The target is a metalloendopeptidase from Flavobacteriaceae.

Target sequence: MKEIKVKNNRLISFSRKSDLEKAERVRKLIQEVVNDEHFRNEILNADFKDRRFVDENNNTTDINDNEIILQKIISGKEQYTGEKEDFEWDLRVTLYRSLTSEIGHRSRETIFTKKKKFRNMSERYIASHWIHEYMHVIGFTHDYKRTNIRPYSIPYLVGTIASNTLETKDYDFLT

Starting minibinder sequence: NDPPYGDIDPGSPSALPEYLTMYKSVLKDAKAATDPQRKKYYKEALDALDDMRKQILKKHAELAAQQ

Predicted complex (target, then binder):
């Protein structure tokens, strides 16, 4: 099984040393989970109810084969950087300040994470957030509104699978 | 429970105010940067935010045309 390298390629506004240290711990969690066989098998067996893929020309297709979905995730081919498939996730994260309740957003190749949430939320929660946003960087999408379908889109469900996989590892450690 | 990942709805009346808050935050940090590599990174992030602004403005124009 091909191993994915996960890199914090670009970290902006991580103004404290502790922010950078947390980002490295989050990177390690992401690398552990995306290379985990359980994570990959859960994706292969998932019932994605929204399978939309948006390419760089803004053409939308539905991907009906979970093997193809998994291969796009593993390959690390990003829509906005022109990078070839190199089995590498290049996380580009910018912290920002806001009073809204959301944890973050994605635009083009950039993950935007609210600085207060980054500092205050668990590493597992941040890891699942960055995985979710990285699915957008690859080209997957979901409804903007909270519909019955949105939790079963590729970005949301892959994020949930990642969080559950990380939680299972913690549970096994404690037993 | 749907995690609050918080993608901006470009059709929302709050979308542009939310964008402006993000832009001001990133711009403030960008102006303080002195290292050339960090300046380049801030430019890339601001370009990503400009794309977000364009998507919001495009969606608002589409909605206005549907009235």
């Amino acid at each position: 099984m091909k191993e994915i390298k996960v890199k914090n390629n670009r970290l902006i506004s991580f103004s404290r040393k502790s922010d950078l240290e947390k980002a490295e711990r989050v990177r390690k969690l992401i690398q552990e989970v995306v290379n985990d066989e359980h994570f990959r098998n859960e994706i292969l067996n998932a019932d994605f109810k929204d399978r939309r893929f948006v390419d760089e020309n803004n053409n939308t297709t539905d991907i009906n084969d979970n093997e193809i979905i998994l291969q796009k995730i593993i390959s690390g081919k990003e829509q906005y950087t022109g990078e070839k498939e190199d089995f590498e996730w290049d996380l580009r994260v910018t912290l920002y300040r806001s009073l809204t309740s959301e944890i973050g957003h994605r635009s083009r190749e950039t993950i935007f994470t609210k600085k207060k949430k980054f500092r205050n939320m668990s590493e597992r929660y941040i890891a699942s957030h960055w995985i979710h946003e990285y699915m957008h960087v690859i080209g997957f999408t979901h409804d903007y509104k909270r519909t019955n379908i949105r939790p079963y889109s590729i970005p949301y469900l892959v994020g949930t699978i990642a969080s559950n996989t990380l939680e299972t590892k913690d549970y096994d450690f404690l037993t | 429970n749907d995690p609050p990942y918080g993608d901006i709805d470009p059709g929302s009346p709050s979308a542009l105010p939310e964008y402006l808050t993000m832009y001001k935050s990133v711009l403030k940090d960008a102006k303080a940067a002195t290292d050339p590599q960090r300046k380049k990174y801030y430019k890339e992030a601001l370009d990503a935010l400009d794309d977000m602004r364009k998507q919001i403005l495009k969606k608002h124009a589409e909605l206005a045309a549907q009235q």

All structures and binding outcomes here are model predictions, and experiments might show something different.

## Mutant 1: D9E

The template, meaning the best design so far, is initially the starting minibinder. Its Asp9, in the N-terminal loop, rests against target Tyr144. Does D9E cost any binding?

Result: No, predicted binding holds about level, and the template stays. Glu9 keeps the Tyr144 contact and also reaches target Lys145. Either acidic side chain seems to serve.

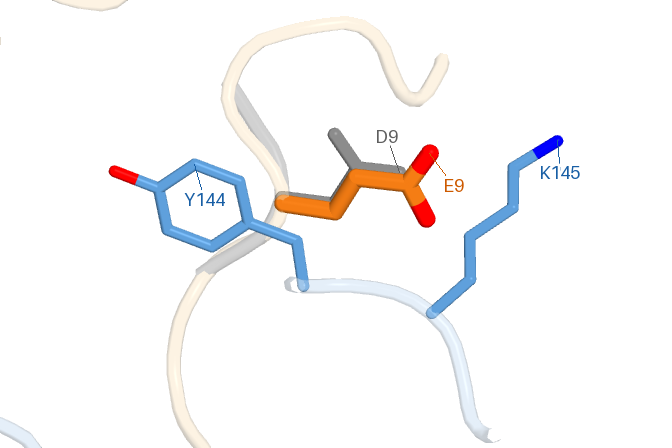
D9E beside target Tyr144 and Lys145, with the old side chain gray, the new one orange and target residues blue. In every panel, a dashed line is a polar contact in that particular model; a bond that most other predictions lack is treated as absent in the text.

## Mutant 2: Y42K

Binder Tyr42, in helix 2, packs against target Ile12 and hydrogen-bonds to Ser13. Is Y42K a help, a hindrance or neither?

Result: A large hindrance to predicted binding, so Tyr42 stays. The mutant cannot be placed reliably on the target. Flexible, charged lysine probably cannot replace a ring that both covers a nonpolar side chain and positions a hydroxyl.

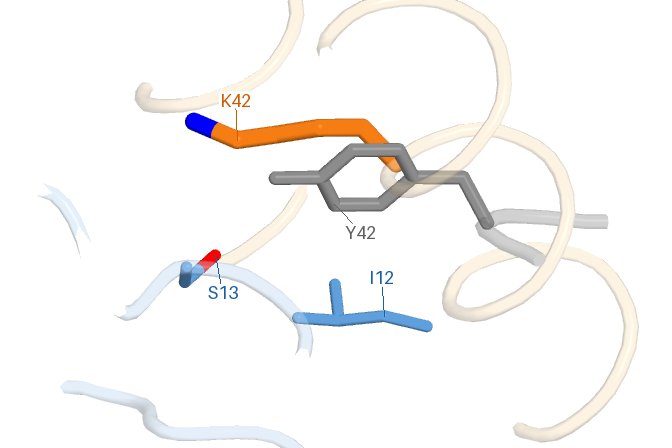
Y42K with target Ile12 and Ser13.

## Mutant 3: S25Q

Binder Ser25, in helix 1, lies against target Tyr96 and Arg97 and hydrogen-bonds to the Arg97 backbone. Does S25Q bind worse than the template?

Result: Yes, far worse in the prediction, and it is dropped. Its binding geometry is uncertain. Serine's short reach suggests that the helix sits too close here to accommodate glutamine.

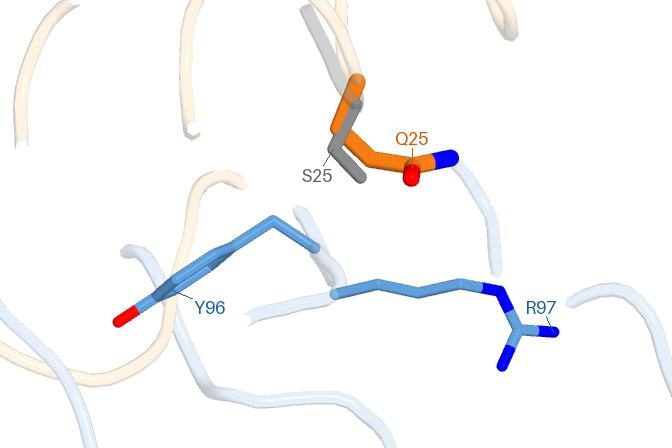
S25Q laid onto the template's pose, near target Tyr96 and Arg97.

## Mutant 4: M22N

Binder Met22, in helix 1, nestles among target Tyr96, His105 and Phe112. Does M22N give up any binding?

Result: Yes, a great deal of predicted binding is lost, and Met22 stays. No trustworthy complex emerges. Short, polar asparagine probably leaves this aromatic patch poorly filled.

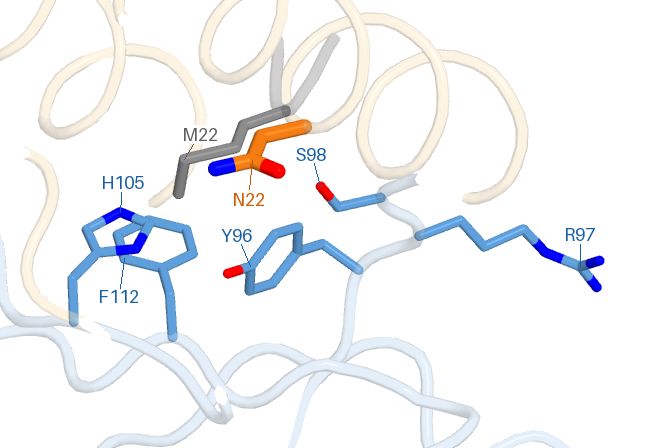
M22N with target Tyr96, Arg97, Ser98, His105 and Phe112.

## Mutant 5: P10F

Binder Pro10, in the N-terminal loop, leans on target Tyr144. What is the verdict on P10F?

Result: A hindrance. Predicted binding falls, the pose becomes doubtful and the template stands. Phenylalanine could in principle stack on tyrosine, but proline's compactness and its restraint of the backbone may matter more.

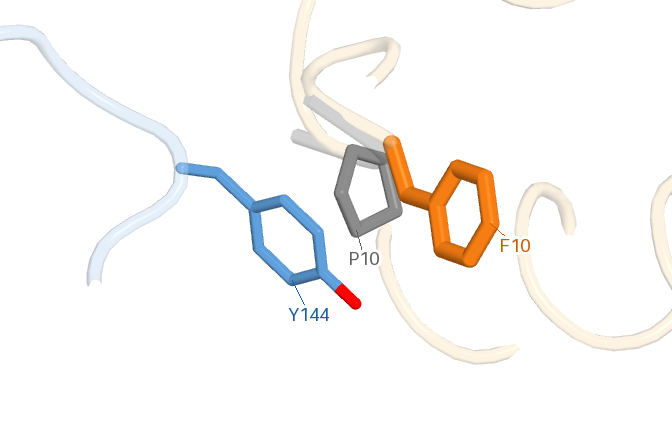
P10F next to target Tyr144.

## Mutant 6: D2S

Binder Asp2, near the loop's start, forms salt bridges with target Arg146 and Arg150. Is D2S a weaker binder than the template?

Result: Yes, it is predicted to be weaker, and Asp2 is kept. The model settles on no dependable arrangement. Neutral serine cannot offset the arginines' charge, which likely loosens this end of the loop.

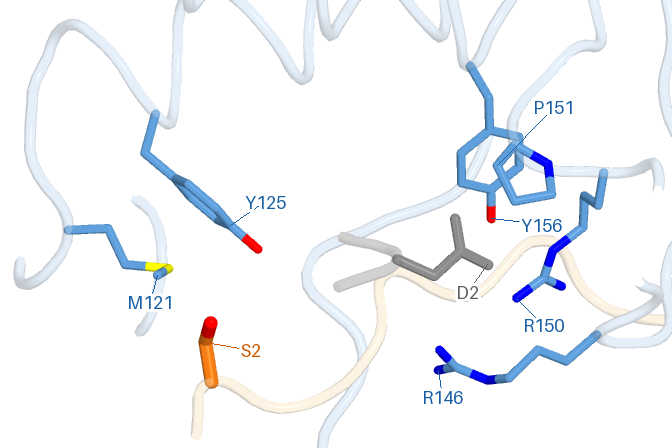
D2S laid onto the template's pose, with target residues including Arg146 and Arg150.

## Mutant 7: L49P

Binder Leu49, in helix 2, makes hydrophobic contact with target Phe112. Does L49P come at a cost?

Result: Yes, predicted binding drops sharply, and the substitution is discarded. The mutant's position on the target is unresolved. Proline removes leucine's bulk and a backbone NH that a helix needs, so both packing and fold may suffer.

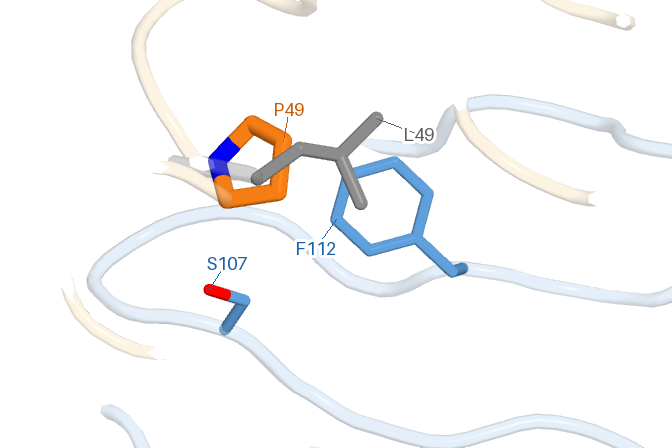
L49P with target Ser107 and Phe112.

## Mutant 8: M22Y

Binder Met22 still sits against target Tyr96, His105 and Phe112. Does M22Y help, hinder or do neither?

Result: It greatly hinders predicted binding, so methionine remains. Again there is no reliable pose. With asparagine and tyrosine both faring badly, the site seems to need a flexible, nonpolar chain that molds itself between the target's rings.

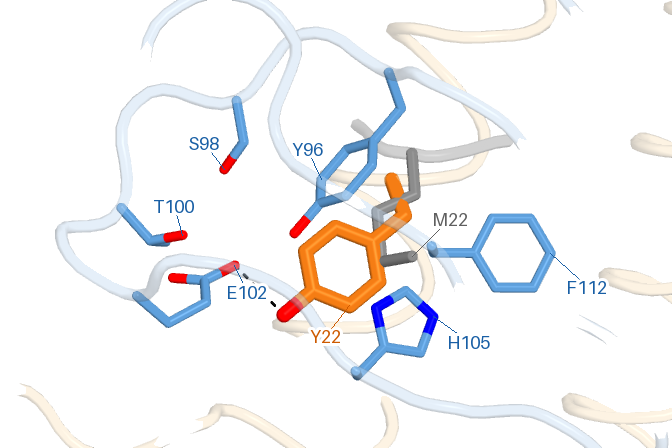
M22Y among target residues including Tyr96, His105 and Phe112.

## Mutant 9: P4E

Binder Pro4, in the loop, packs against target Tyr125 and shares a backbone hydrogen bond with Ile103. Is P4E worse at binding than the template?

Result: No, it is predicted to bind better and becomes the template. Glu4 trades those contacts for a salt bridge with target Arg146, while binder Pro3 takes over at Tyr125. Farther away, binder Asp29 pairs with target Arg97. The gain plausibly comes from adding negative charge near the arginines that already hold Asp2.

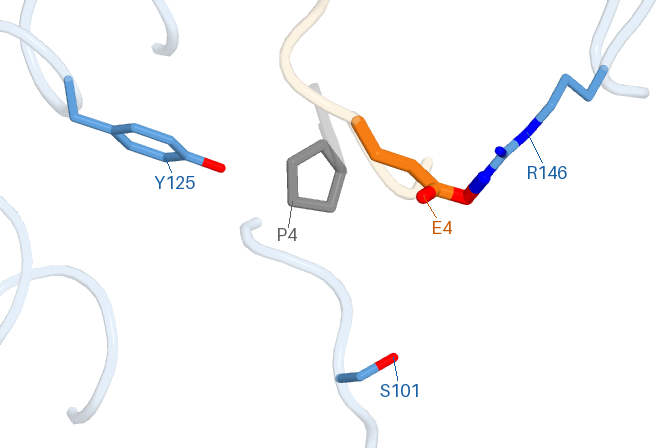
P4E with target Ser101, Tyr125 and Arg146.

## Mutant 10: P3M and A48P

Binder Pro3 now touches target Tyr125. Binder Ala48, in helix 2, packs against target Ser107 and Phe112, its backbone hydrogen-bonding to Ser107. Do P3M and A48P together cost any binding?

Result: Yes, the predicted loss is large, and neither is kept. Met3 still touches Tyr125. Pro48 retains the Ser107 bond and packs against target Thr110 and Phe112, but binder Tyr42 loses its bond to target Ser13. Proline straining the helix is a reasonable suspect, though neither substitution is tested alone.

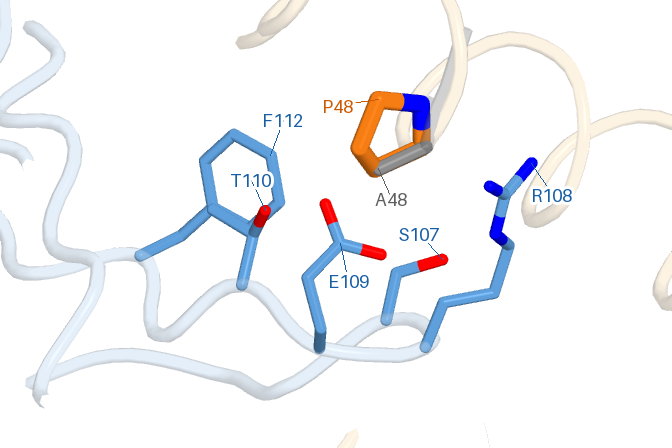
A48P with target Ser107, Arg108, Glu109, Thr110 and Phe112.

## Mutant 11: P3L and A45S

Binder Pro3 lies against target Tyr125, while binder Ala45, in helix 2, only grazes target Arg10, Thr94 and Phe112. Are P3L and A45S a help, a hindrance or neither?

Result: A help to predicted binding, and both enter the template. Leu3 brushes target Tyr125, Ser128, Tyr156 and Ser163. Ser45 packs against Thr94 and hydrogen-bonds to it, and binder Met52 gains a backbone bond to target Ser107. A small hydroxyl suits a threonine neighbor, but the credit belongs to the pair.

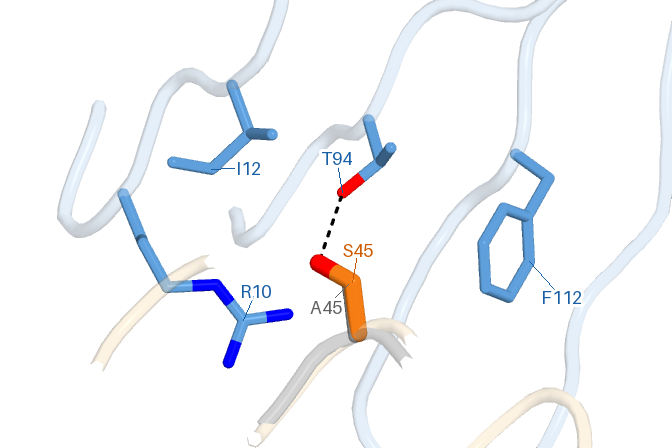
A45S with target Arg10, Ile12, Thr94 and Phe112.

## Mutant 12: E44K

Binder Glu44, in helix 2, forms a salt bridge with target Arg10. Does E44K bind less well than the template?

Result: Yes, modelled binding is weaker, so Glu44 stays. Lys44 still touches Arg10, but the salt bridge is gone, as is binder Met52's bond to target Ser107. Losing the charge attraction is the likely cause.

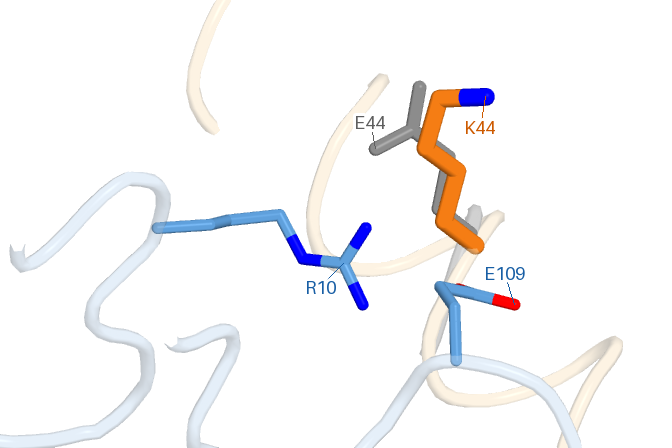
E44K near target Arg10 and Glu109.

## Mutant 13: Y41R

Binder Tyr41, in helix 2, covers target Arg10 and Ile12. Is any binding lost with Y41R?

Result: Yes, a large amount in the prediction, and the template is unchanged. Arg41 keeps both contacts and hydrogen-bonds to the backbone of target Asn9, but it brings positive charge close to Arg10. Repulsion and the missing ring probably outweigh the new bond.

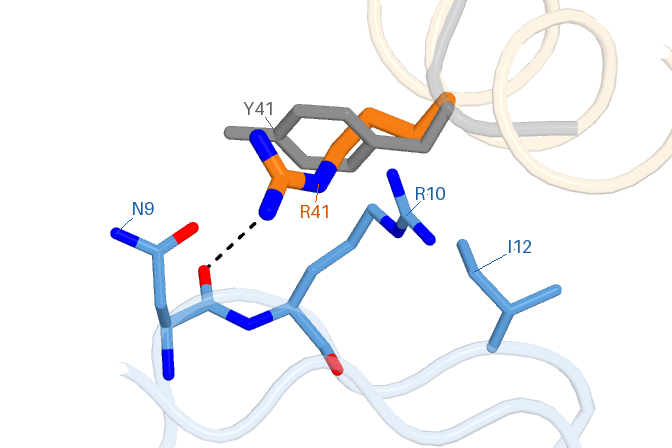
Y41R with target Asn9, Arg10 and Ile12.

## Mutant 14: N1Q

Binder Asn1, at the tip of the chain, has no lasting contact with the target. What is the verdict on N1Q?

Result: Neither help nor hindrance to predicted binding, and Asn1 stays. Gln1 finds no steady partner either, so this conservative substitution has little to alter.

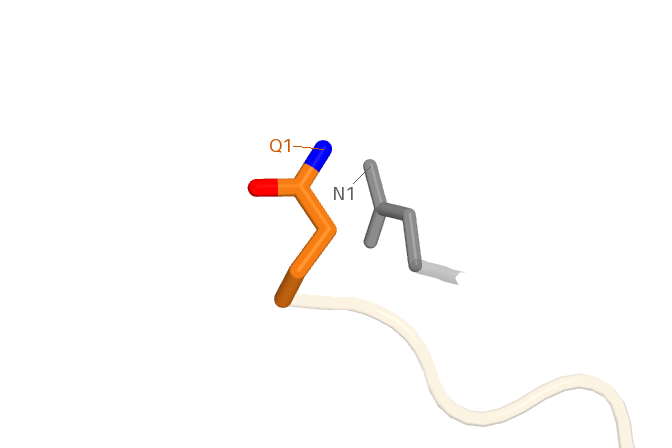
N1Q, with no target residue close enough to be drawn.

## Mutant 15: Y5Q

Binder Tyr5, in the loop, packs against target Ile103, Ser128, His129 and His132. Is Y5Q a poorer binder than the template?

Result: No, it is predicted to be far better and becomes the template. Gln5 hydrogen-bonds to target His129, packs against His129, His132 and Tyr156, and bonds to Tyr156 through its backbone. The loop's other contacts shift: binder Asp2 and Gly6 gain backbone bonds to target Arg146 and Glu133 respectively, while binder Asp7 releases target His132, His136 and His142. A slimmer, polar side chain seems to suit this histidine-lined site and let the loop settle.

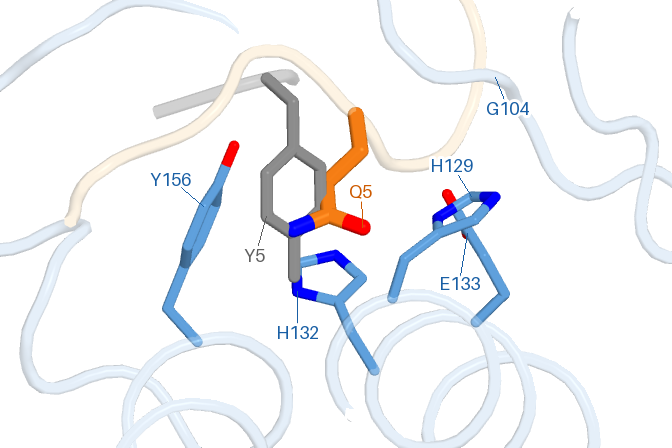
Y5Q, with the old binder laid onto the new pose, near target Gly104, His129, His132, Glu133 and Tyr156.

## Mutant 16: Q5I and E44L

Binder Gln5 hydrogen-bonds to target His129 and touches His132 and Tyr156, while binder Glu44 pairs with target Arg10. Do Q5I and E44L cost any binding?

Result: Yes, predicted binding falls steeply, and both are dropped. Ile5 packs against target Ile103, His129 and His132 without the His129 hydrogen bond. Leu44 touches Arg10 without a salt bridge, and binder Asp2 loses its hold on target Arg146. Nonpolar contact apparently cannot replace these polar pairings, though each substitution's share is unknown.

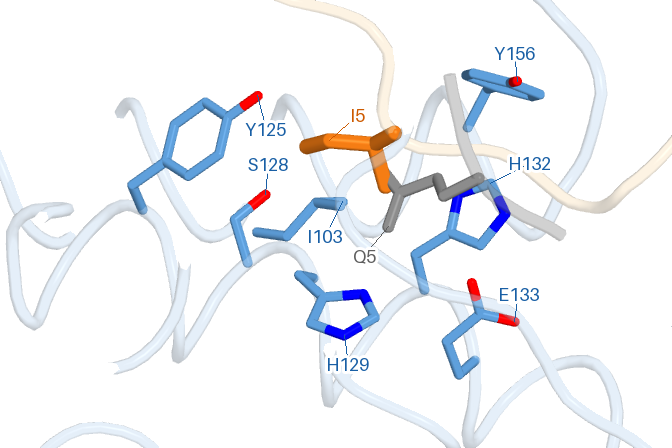
Q5I among target residues including Ile103, His129, His132 and Tyr156.

## Mutant 17: D7E

Binder Asp7, in the loop, now forms a salt bridge with target Arg106 and lies near the similarly charged Glu133. Does D7E help, hinder or do neither?

Result: Neither, really; predicted binding is about the same, and Asp7 stays. Glu7 keeps the salt bridge, packs against Arg106 and hydrogen-bonds to target Thr141. The contacts do not explain why these additions bring no gain.

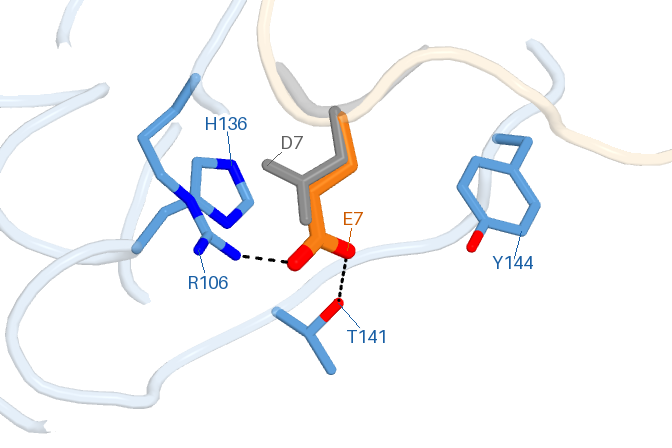
D7E with target Arg106, His136, Thr141 and Tyr144.

## Mutant 18: T21V

Binder Thr21, in helix 1, rests on target Ser98. Does T21V bind worse than the template?

Result: No, the two are predicted to be comparable, and the template is retained. Valine has a similar shape and makes the same contact, suggesting that threonine's hydroxyl contributes little.

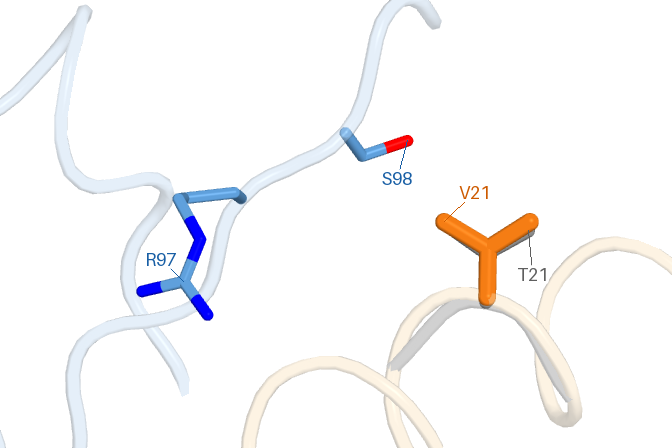
T21V beside target Arg97 and Ser98.

## What this target wants

The best design is mutant 15, carrying P3L, P4E, Y5Q and A45S. It is predicted to bind far better than the start, with a confidently modelled interface.

Final sequence: NDLEQGDIDPGSPSALPEYLTMYKSVLKDAKAATDPQRKKYYKESLDALDDMRKQILKKHAELAAQQ

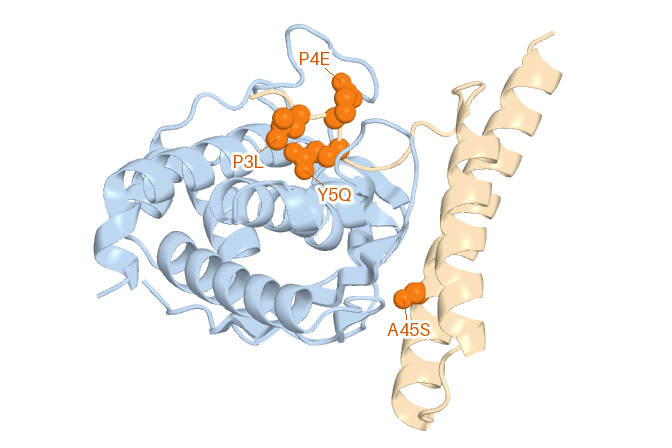
The final complex, with the target pale blue, the binder pale orange and side chains that differ from the start as orange spheres.

In the binder's loop, the predictions favor acidic residues at positions 2 and 4, facing target Arg146 and Arg150, and glutamine at position 5 to hydrogen-bond with target His129. Proline is preferred to phenylalanine at position 10. Either acid serves at 7 and 9.

In helix 1, they favor flexible, nonpolar Met22 among the target's aromatic rings and small Ser25 against target Tyr96 and Arg97. In helix 2, they favor tyrosines at 41 and 42 over target Ile12, Glu44 opposite target Arg10, and Leu49 against target Phe112. Leu3 and Ser45 are supported only as a pair, while positions 1 and 21 tolerate conservative changes.

The predictions argue against positive charge near target Arg10 and Ile12, removing the acids that face its arginines, crowding position 25, replacing Met22 with a short polar or bulky aromatic residue, and putting proline in helix 2.